# Designing a minibinder against an IS30 family transposase

The target was an IS30 family transposase from Flavobacteriales, possibly a single domain of it. Its site combined helices, strands and loops, with exposed hydrophobic side chains among charged ones. The binder had 82 residues, with two helices joined by a long acidic loop.

Target sequence: MNERKEFGHWEGDLVEGKNHKGYLLTLTERVSRFLFIRYIPNKSADIVANAMNDVLLPYKKVVKSITLDNGLEFASHEIVAKKLQAQIYFTNPYSSWQKGQIEHMNKLVRQYVKKGSAITKSTANKLKAVQKEINDRPFKVLNFCKPRDVFYTFVENVAFSA

Starting binder: QKKKKGFTDEEYKLLLRLLRKVLRLHEGIQDDPELYGGDDEDDDDDEEAKKARKKARKELLEAMDEYDKKMKEVKAARKAAQ

Co-folded model of the target and the binder:
């Protein structure tokens, strides 16, 4: 079965703010394109790992894998793997479809958080609106369904399928 | 009442309500930077803000536990009826 089509595979990324201060952790589910964005005050590996666990814990039973780049900020990945019982993959090269998806999601986020702008706690206060606008946007690749609707349909289906 | 491989209507409605409570509580935390900070985060928030974060997480964890326990009970009963 093609991994692209299977629900439960996540992509993690860390978007850096101006002057290497403040970061956004983005977590995107591959099938639904559902996006979590979370403010990270610094890129310490433990803070990043704890944030990933905090975001994904209620979805533990539907998290199969998380793919990350091989950056030092993801060095505490074993804490994530243990807590979520998920496979952690590291890759510098992405397949062409993964690279396209990540670039698309990054472009969407940057419409609201400009490259070169500061990422602060005040930026964090607007992330609710950013997530909502992205997750409630009809996507052509989803036959014009919203990522939010696709994601929660899968979550509920998995919960009641077995 | 008939045996099923799935859920009775009452079980399904209860489990769906419990699941949606979990998801709603989680979304509330993730939507609010004041709530998703952890105990080990380096922030300047006062004790009232820290208390609110701990309360929100406790509520979420309790809701998750309630959902997990009920789902376990239902699945065990379904398996025993096969």
């Amino acid at each position: 079965m093609n991994e692209r089509k299977e629900f439960g595979h996540w992509e993690g990324d860390l978007v850096e703010g101006k002057n290497h201060k403040g970061y956004l952790l983005t977590l995107t589910e591959r099938v639904s394109r559902f996006l979590f964005i979370r403010y990270i005050p610094n890129k310490s590996a433990d803070i990043v790992a704890n944030a990933m666990n905090d975001v994904l814990l209620p979805y533990k039973k539907v998290v199969k894998s998380i793919t990350l780049d091989n950056g030092l900020e993801f060095a505490s990945h074993e804490i994530v793997a243990k807590k979520l019982q998920a496979q952690i993959y590291f890759t510098n090269p992405y397949s062409s479809w993964q690279k396209g998806q990540i670039e698309h999601m990054n472009k969407l986020v940057r419409q609201y958080v400009k490259k070169g702008s500061a990422i602060t706690k005040s930026t964090a206060n607007k992330l609710k609106a950013v997530q909502k606008e992205i997750n409630d946007r009809p996507f052509k690749v989803l036959n014009f369904c919203k990522p939010r609707d696709v994601f929660y349909t899968f979550v509920e289906n998995v919960a009641f399928s077995a | 009442q008939k045996k099923k491989k799935g859920f009775t209507d009452e079980e399904y409605k209860l489990l769906l309500r419990l699941l949606r409570k979990v998801l709603r509580l989680h979304e509330g935390i993730q939507d609010d930077p004041e709530l998703y900070g952890g105990d080990d985060e380096d922030d300047d928030d006062d004790e009232e803000a820290k208390k609110a974060r701990k309360k929100a997480r406790k509520e979420l964890l309790e809701a998750m536990d309630e959902y997990d326990k009920k789902m376990k009970e239902v699945k065990a009963a379904r398996k025993a009826a096969q």

All structures were computed, and each verdict reflects a prediction rather than a measured affinity. Every step was built on, and compared with, the best design so far, called the working design.

## Helix 1 and its neighbouring contacts

In step 1, F7R/E27D/E34Q/M64L ranked far worse. Binder F7 had packed against target F160, while E27 and E34 had formed salt bridges with target R148 and K121. All three contacts vanished and the pose shifted. Binder L64, on helix 2, touched target L57 but no longer P58. Any of these losses could have contributed.

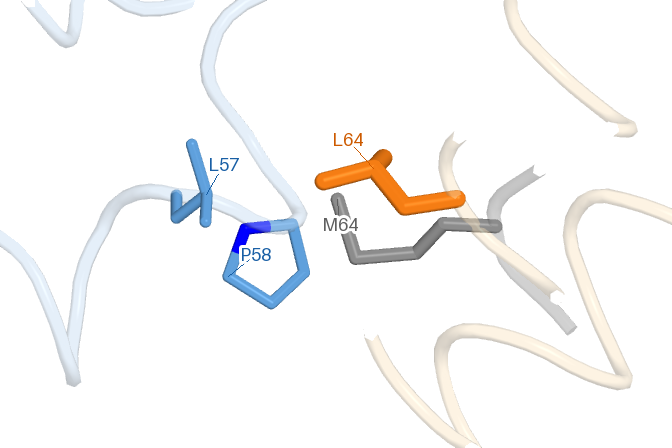
M64L beside target L57 and P58, with the old side chain gray, the new one orange and target residues blue. The close-ups each come from a single predicted structure, whose polar contacts are dashed; the text counts only contacts that most of the models share.

Step 2, L15F/H26F/E34D/K75E, was predicted to weaken binding greatly, leaving no reliable pose. Binder H26 had lain against target V55, P58 and Y59 and hydrogen-bonded to the V55 backbone. A phenylalanine side chain cannot make that bond, though its effect was not separated from the others.

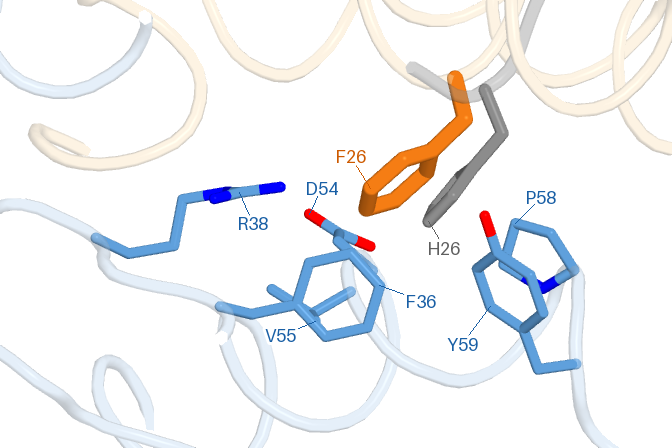
H26F with target F36, R38, D54, V55, P58 and Y59.

Q30F alone, in step 3, ranked far worse. This binder loop glutamine had hydrogen-bonded to target R38 and D54 and packed on V55. The variant could not be placed with confidence, which suggested that a nonpolar ring suited these charged partners poorly.

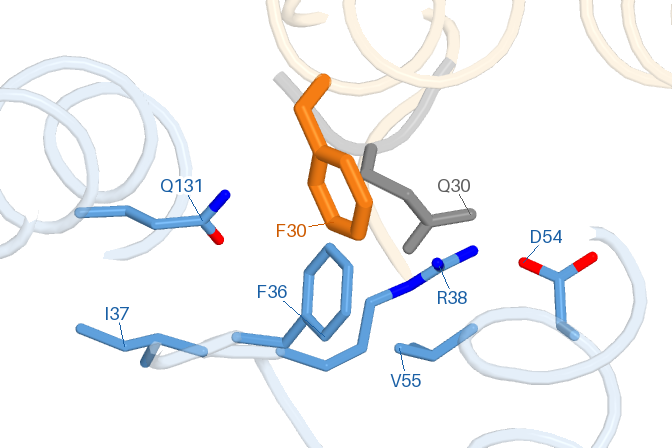
Q30F with target F36, I37, R38, D54, V55 and Q131.

Step 4 tried L19A, which was predicted to diminish binding sharply. Binder L19 had rested against target E156, whose carbon stem offers some nonpolar surface. No dependable pose remained, perhaps because alanine was too short to cover it or to support the binder's own packing.

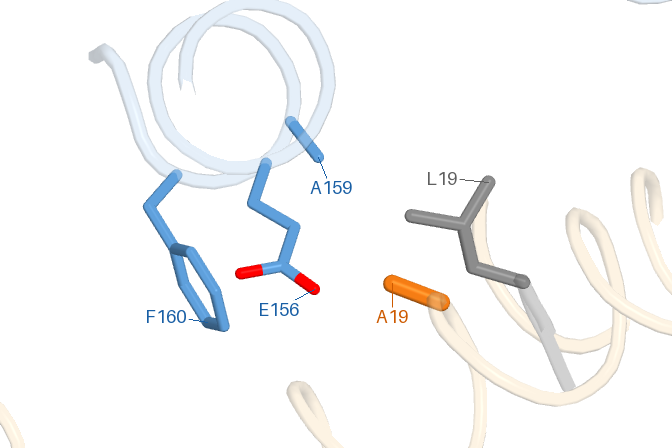
L19A near target E156, A159 and F160.

With L15W, step 5 ranked far worse. Binder L15 had been one of several residues gathered around target F160. The complex became uncertain, plausibly because tryptophan overcrowded that cluster.

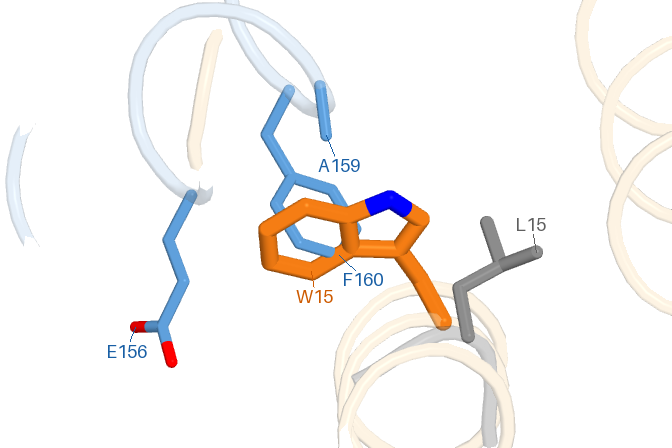
L15W, laid onto the earlier design's pose, near target E156, A159 and F160.

## The long loop and adjoining helices

A large predicted weakening of binding followed E27D/Q30N/D40E/Y67E in step 6, and no clear pose emerged. E27D and Q30N kept their chemistry but each lost one carbon, possibly falling short of target R148 and of R38 and D54, respectively. Y67E also removed a binder ring that had grazed target A159.

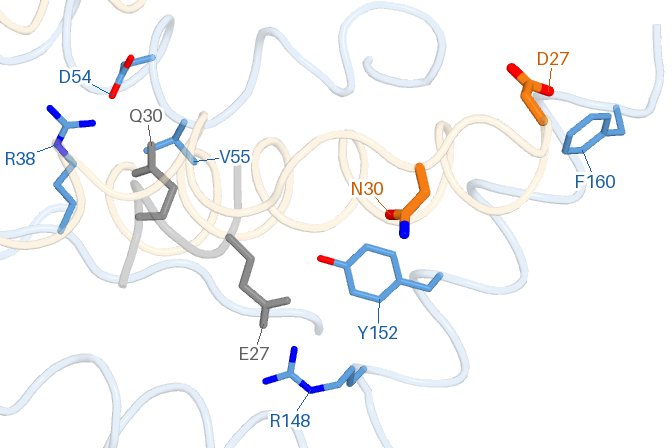
Q30N and E27D, laid onto the earlier design's pose, with target R38, D54, V55, R148, Y152 and F160.

Step 7, Q30K/E34Q/D40G, ranked far worse, without a trustworthy placement. Lysine could not accept a hydrogen bond from target R38 as glutamine could, and E34Q removed the charge that had paired with target K121. Binder D40 had lacked a stable partner.

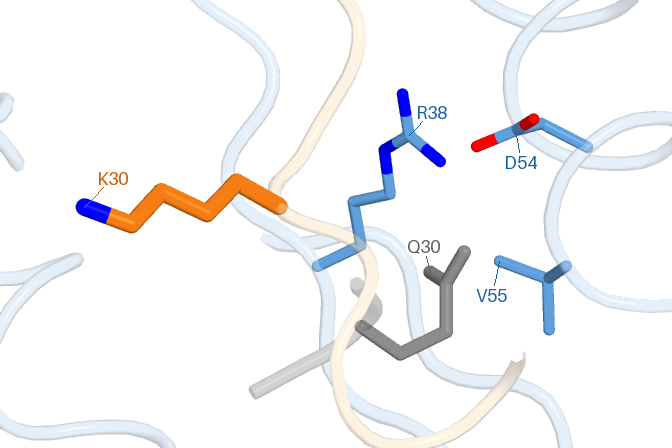
Q30K, laid onto the earlier design's pose, near target R38, D54 and V55.

In step 8, L16Q/R20K/H26Y/R57Q was predicted to diminish binding greatly. It altered binder L16's packing on target E156 and F160, the H26 backbone contact, and the salt bridges from R20 and R57 to target E156 and D54. With no credible pose, the cause remained open.

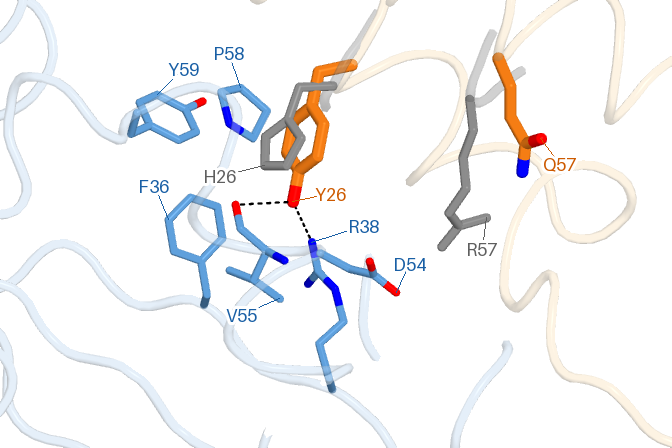
H26Y and R57Q with target F36, R38, D54, V55, P58 and Y59.

D31N/G38L/D39E, in step 9, was predicted to boost binding. Binder N31 still packed on target K128 and added a hydrogen bond to Q131. L38 reached target N50 and D54, which glycine had not, while E39 found no lasting partner. Either new interaction may have helped, and all three substitutions entered the working design.

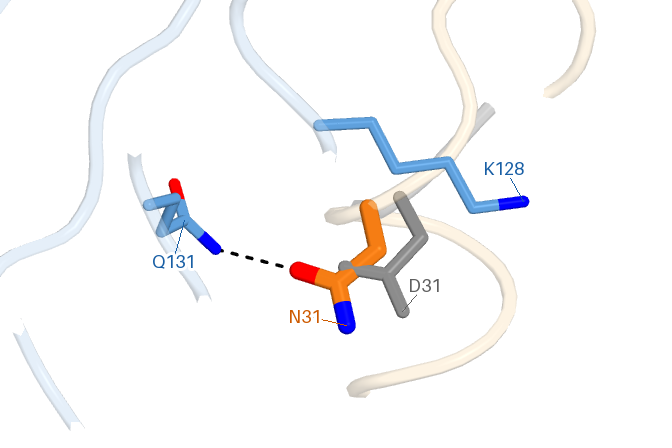
D31N beside target K128 and Q131.

Step 10, L15I/N31Q/G37A/M71I, ranked about the same and was not kept. Binder I15 preserved the packing on target F160, while I71 touched A159 instead of F160. Q31 lost the hydrogen bond to target Q131, and binder D42 replaced E34 as the partner of target K121. These exchanges were apparently minor or offset one another.

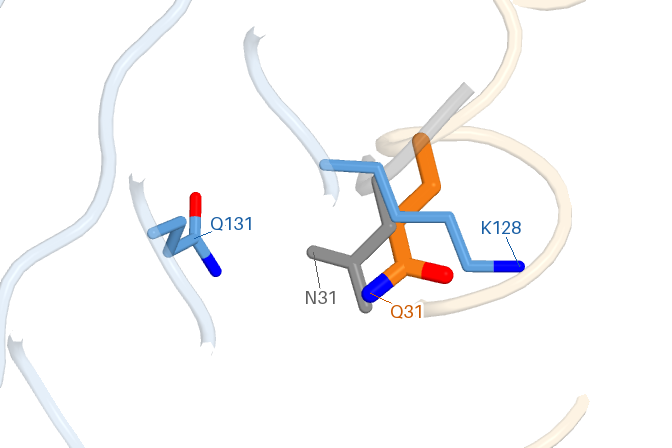
N31Q beside target K128 and Q131.

## Hydrophobic contacts across the interface

Step 11 introduced F7Y/L16M/Y36A and ranked worse. Binder Y7 and M16 kept their predecessors' partners. A36 held on to target R38 but lost the tyrosine's packing and hydrogen bond with target Y39. Binder L19 and R20 also lost their contacts with target E156, so the missing ring was only one possible cause.

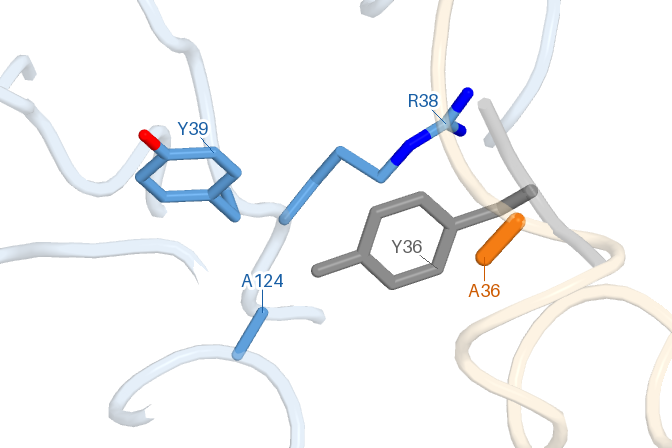
Y36A near target R38, Y39 and A124.

L16V, in step 12, was predicted to weaken binding substantially. Valine still touched target E156 and F160, so the contacts did not explain the drop. Its shorter, beta-branched side chain may have packed less snugly or suited helix 1 less well.

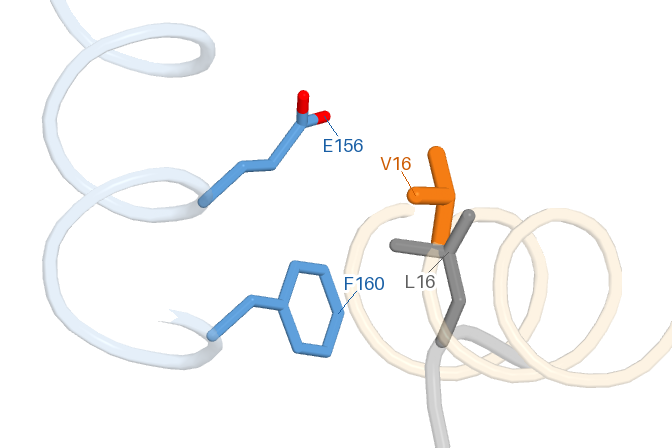
L16V against target E156 and F160.

In step 13, K5Q/Y12S/L15R/E41Q ranked far worse. Binder S12 lost the tyrosine's contact with target F160, and L16 also lost touch with that ring. Binder Q5 and R15 did pack on it, and R15 hydrogen-bonded to the target E156 backbone, but polar side chains probably made a poorer cover. Binder Q41 no longer touched target P41.

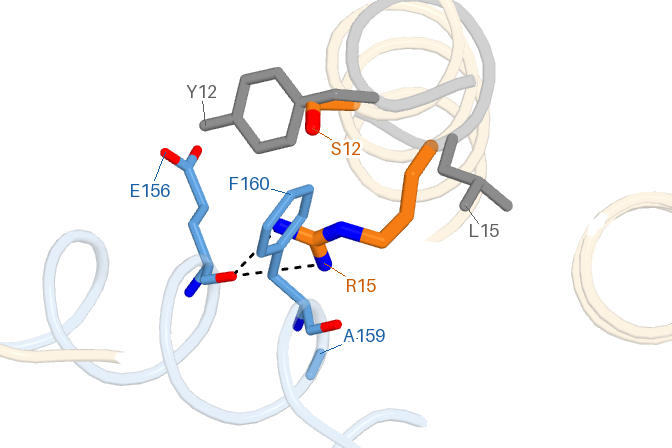
L15R and Y12S near target E156, A159 and F160.

Step 14, K2Y/L23M/K50R/K75R, was predicted to strengthen binding and became the working design. Binder M23 kept leucine's contacts with target Y59, Y152 and V155 and added E156, consistent with a longer, more flexible side chain. R75 hydrogen-bonded to the backbone of target A159 instead of A162, while Y2 and R50 made no persistent contact. An unfavorable approach between binder R57 and target R38 also disappeared. No substitution could be credited individually.

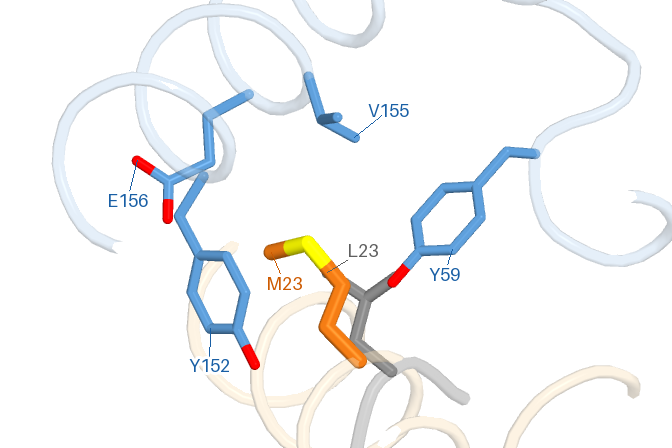
L23M among target Y59, Y152, V155 and E156.

N31F ranked better in step 15 and was carried forward. Binder N31 had by then only packed against target Q131. The pose shifted, and F31 settled against a different patch, target I40, I47, N50, A51 and D54. Covering the two isoleucines and the alanine with a ring probably drove the gain. Binder H26 and E27 also acquired backbone hydrogen bonds to target R38.

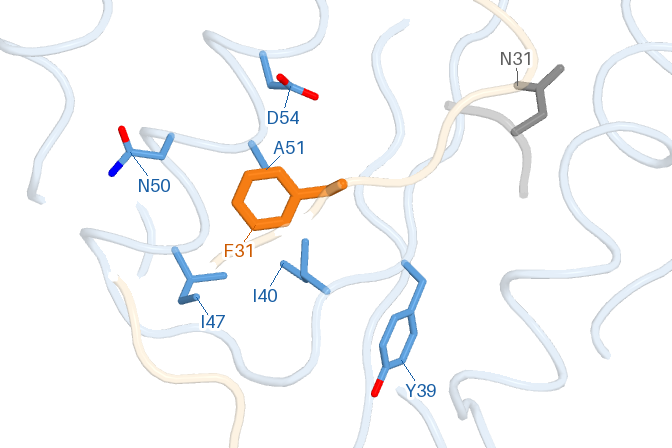
N31F, with the old binder laid onto the new pose, among target Y39, I40, I47, N50, A51 and D54.

Step 16, F7Y, left predicted binding essentially unchanged and was not adopted. Both rings packed on target F160, and the added hydroxyl brought no evident benefit.

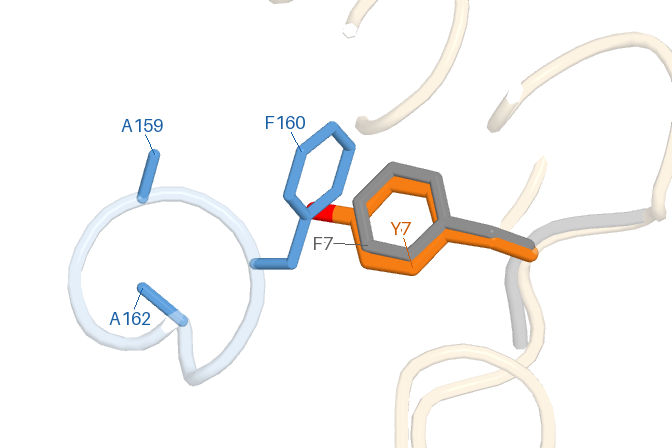
F7Y near target A159, F160 and A162.

## The interface as a whole

The best design came from step 15. It ranked far better than the start, had a confidently predicted interface, and carried K2Y/L23M/D31F/G38L/D39E/K50R/K75R.

Final binder: QYKKKGFTDEEYKLLLRLLRKVMRLHEGIQFDPELYGLEDEDDDDDEEARKARKKARKELLEAMDEYDKKMKEVRAARKAAQ

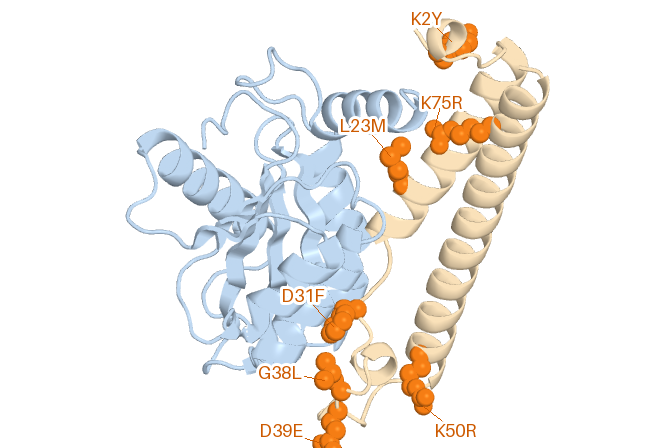
The final complex, with the target pale blue, the binder pale orange and side chains that differ from the start as orange spheres.

The predictions favored a hydrophobic cluster around target F160 and E156, supplied by binder F7, Y12, L15, L16, L19 and M71. Size mattered there: position 7 accepted phenylalanine or tyrosine, but shrinking L16 to valine or L19 to alanine, or enlarging L15 to tryptophan, was costly. They also favored an aromatic ring at binder position 31, against target I40, I47 and A51. The best design placed L38 beside that patch and M23 against target Y59, Y152 and V155, though neither was tested alone.

Polar contacts framed these patches. Binder R20, E27 and R57 paired with target E156, R148 and D54, acidic loop residues met target K121, and H26 bonded to the target V55 backbone. The predictions favored keeping glutamine at binder position 30, although its replacements were tried only before its partners changed to target A124 and N125. Variants that shortened E27, replaced H26 or put polar side chains into the F160 cluster all ranked far worse, always alongside other substitutions, so such changes are best avoided but remain individually untested.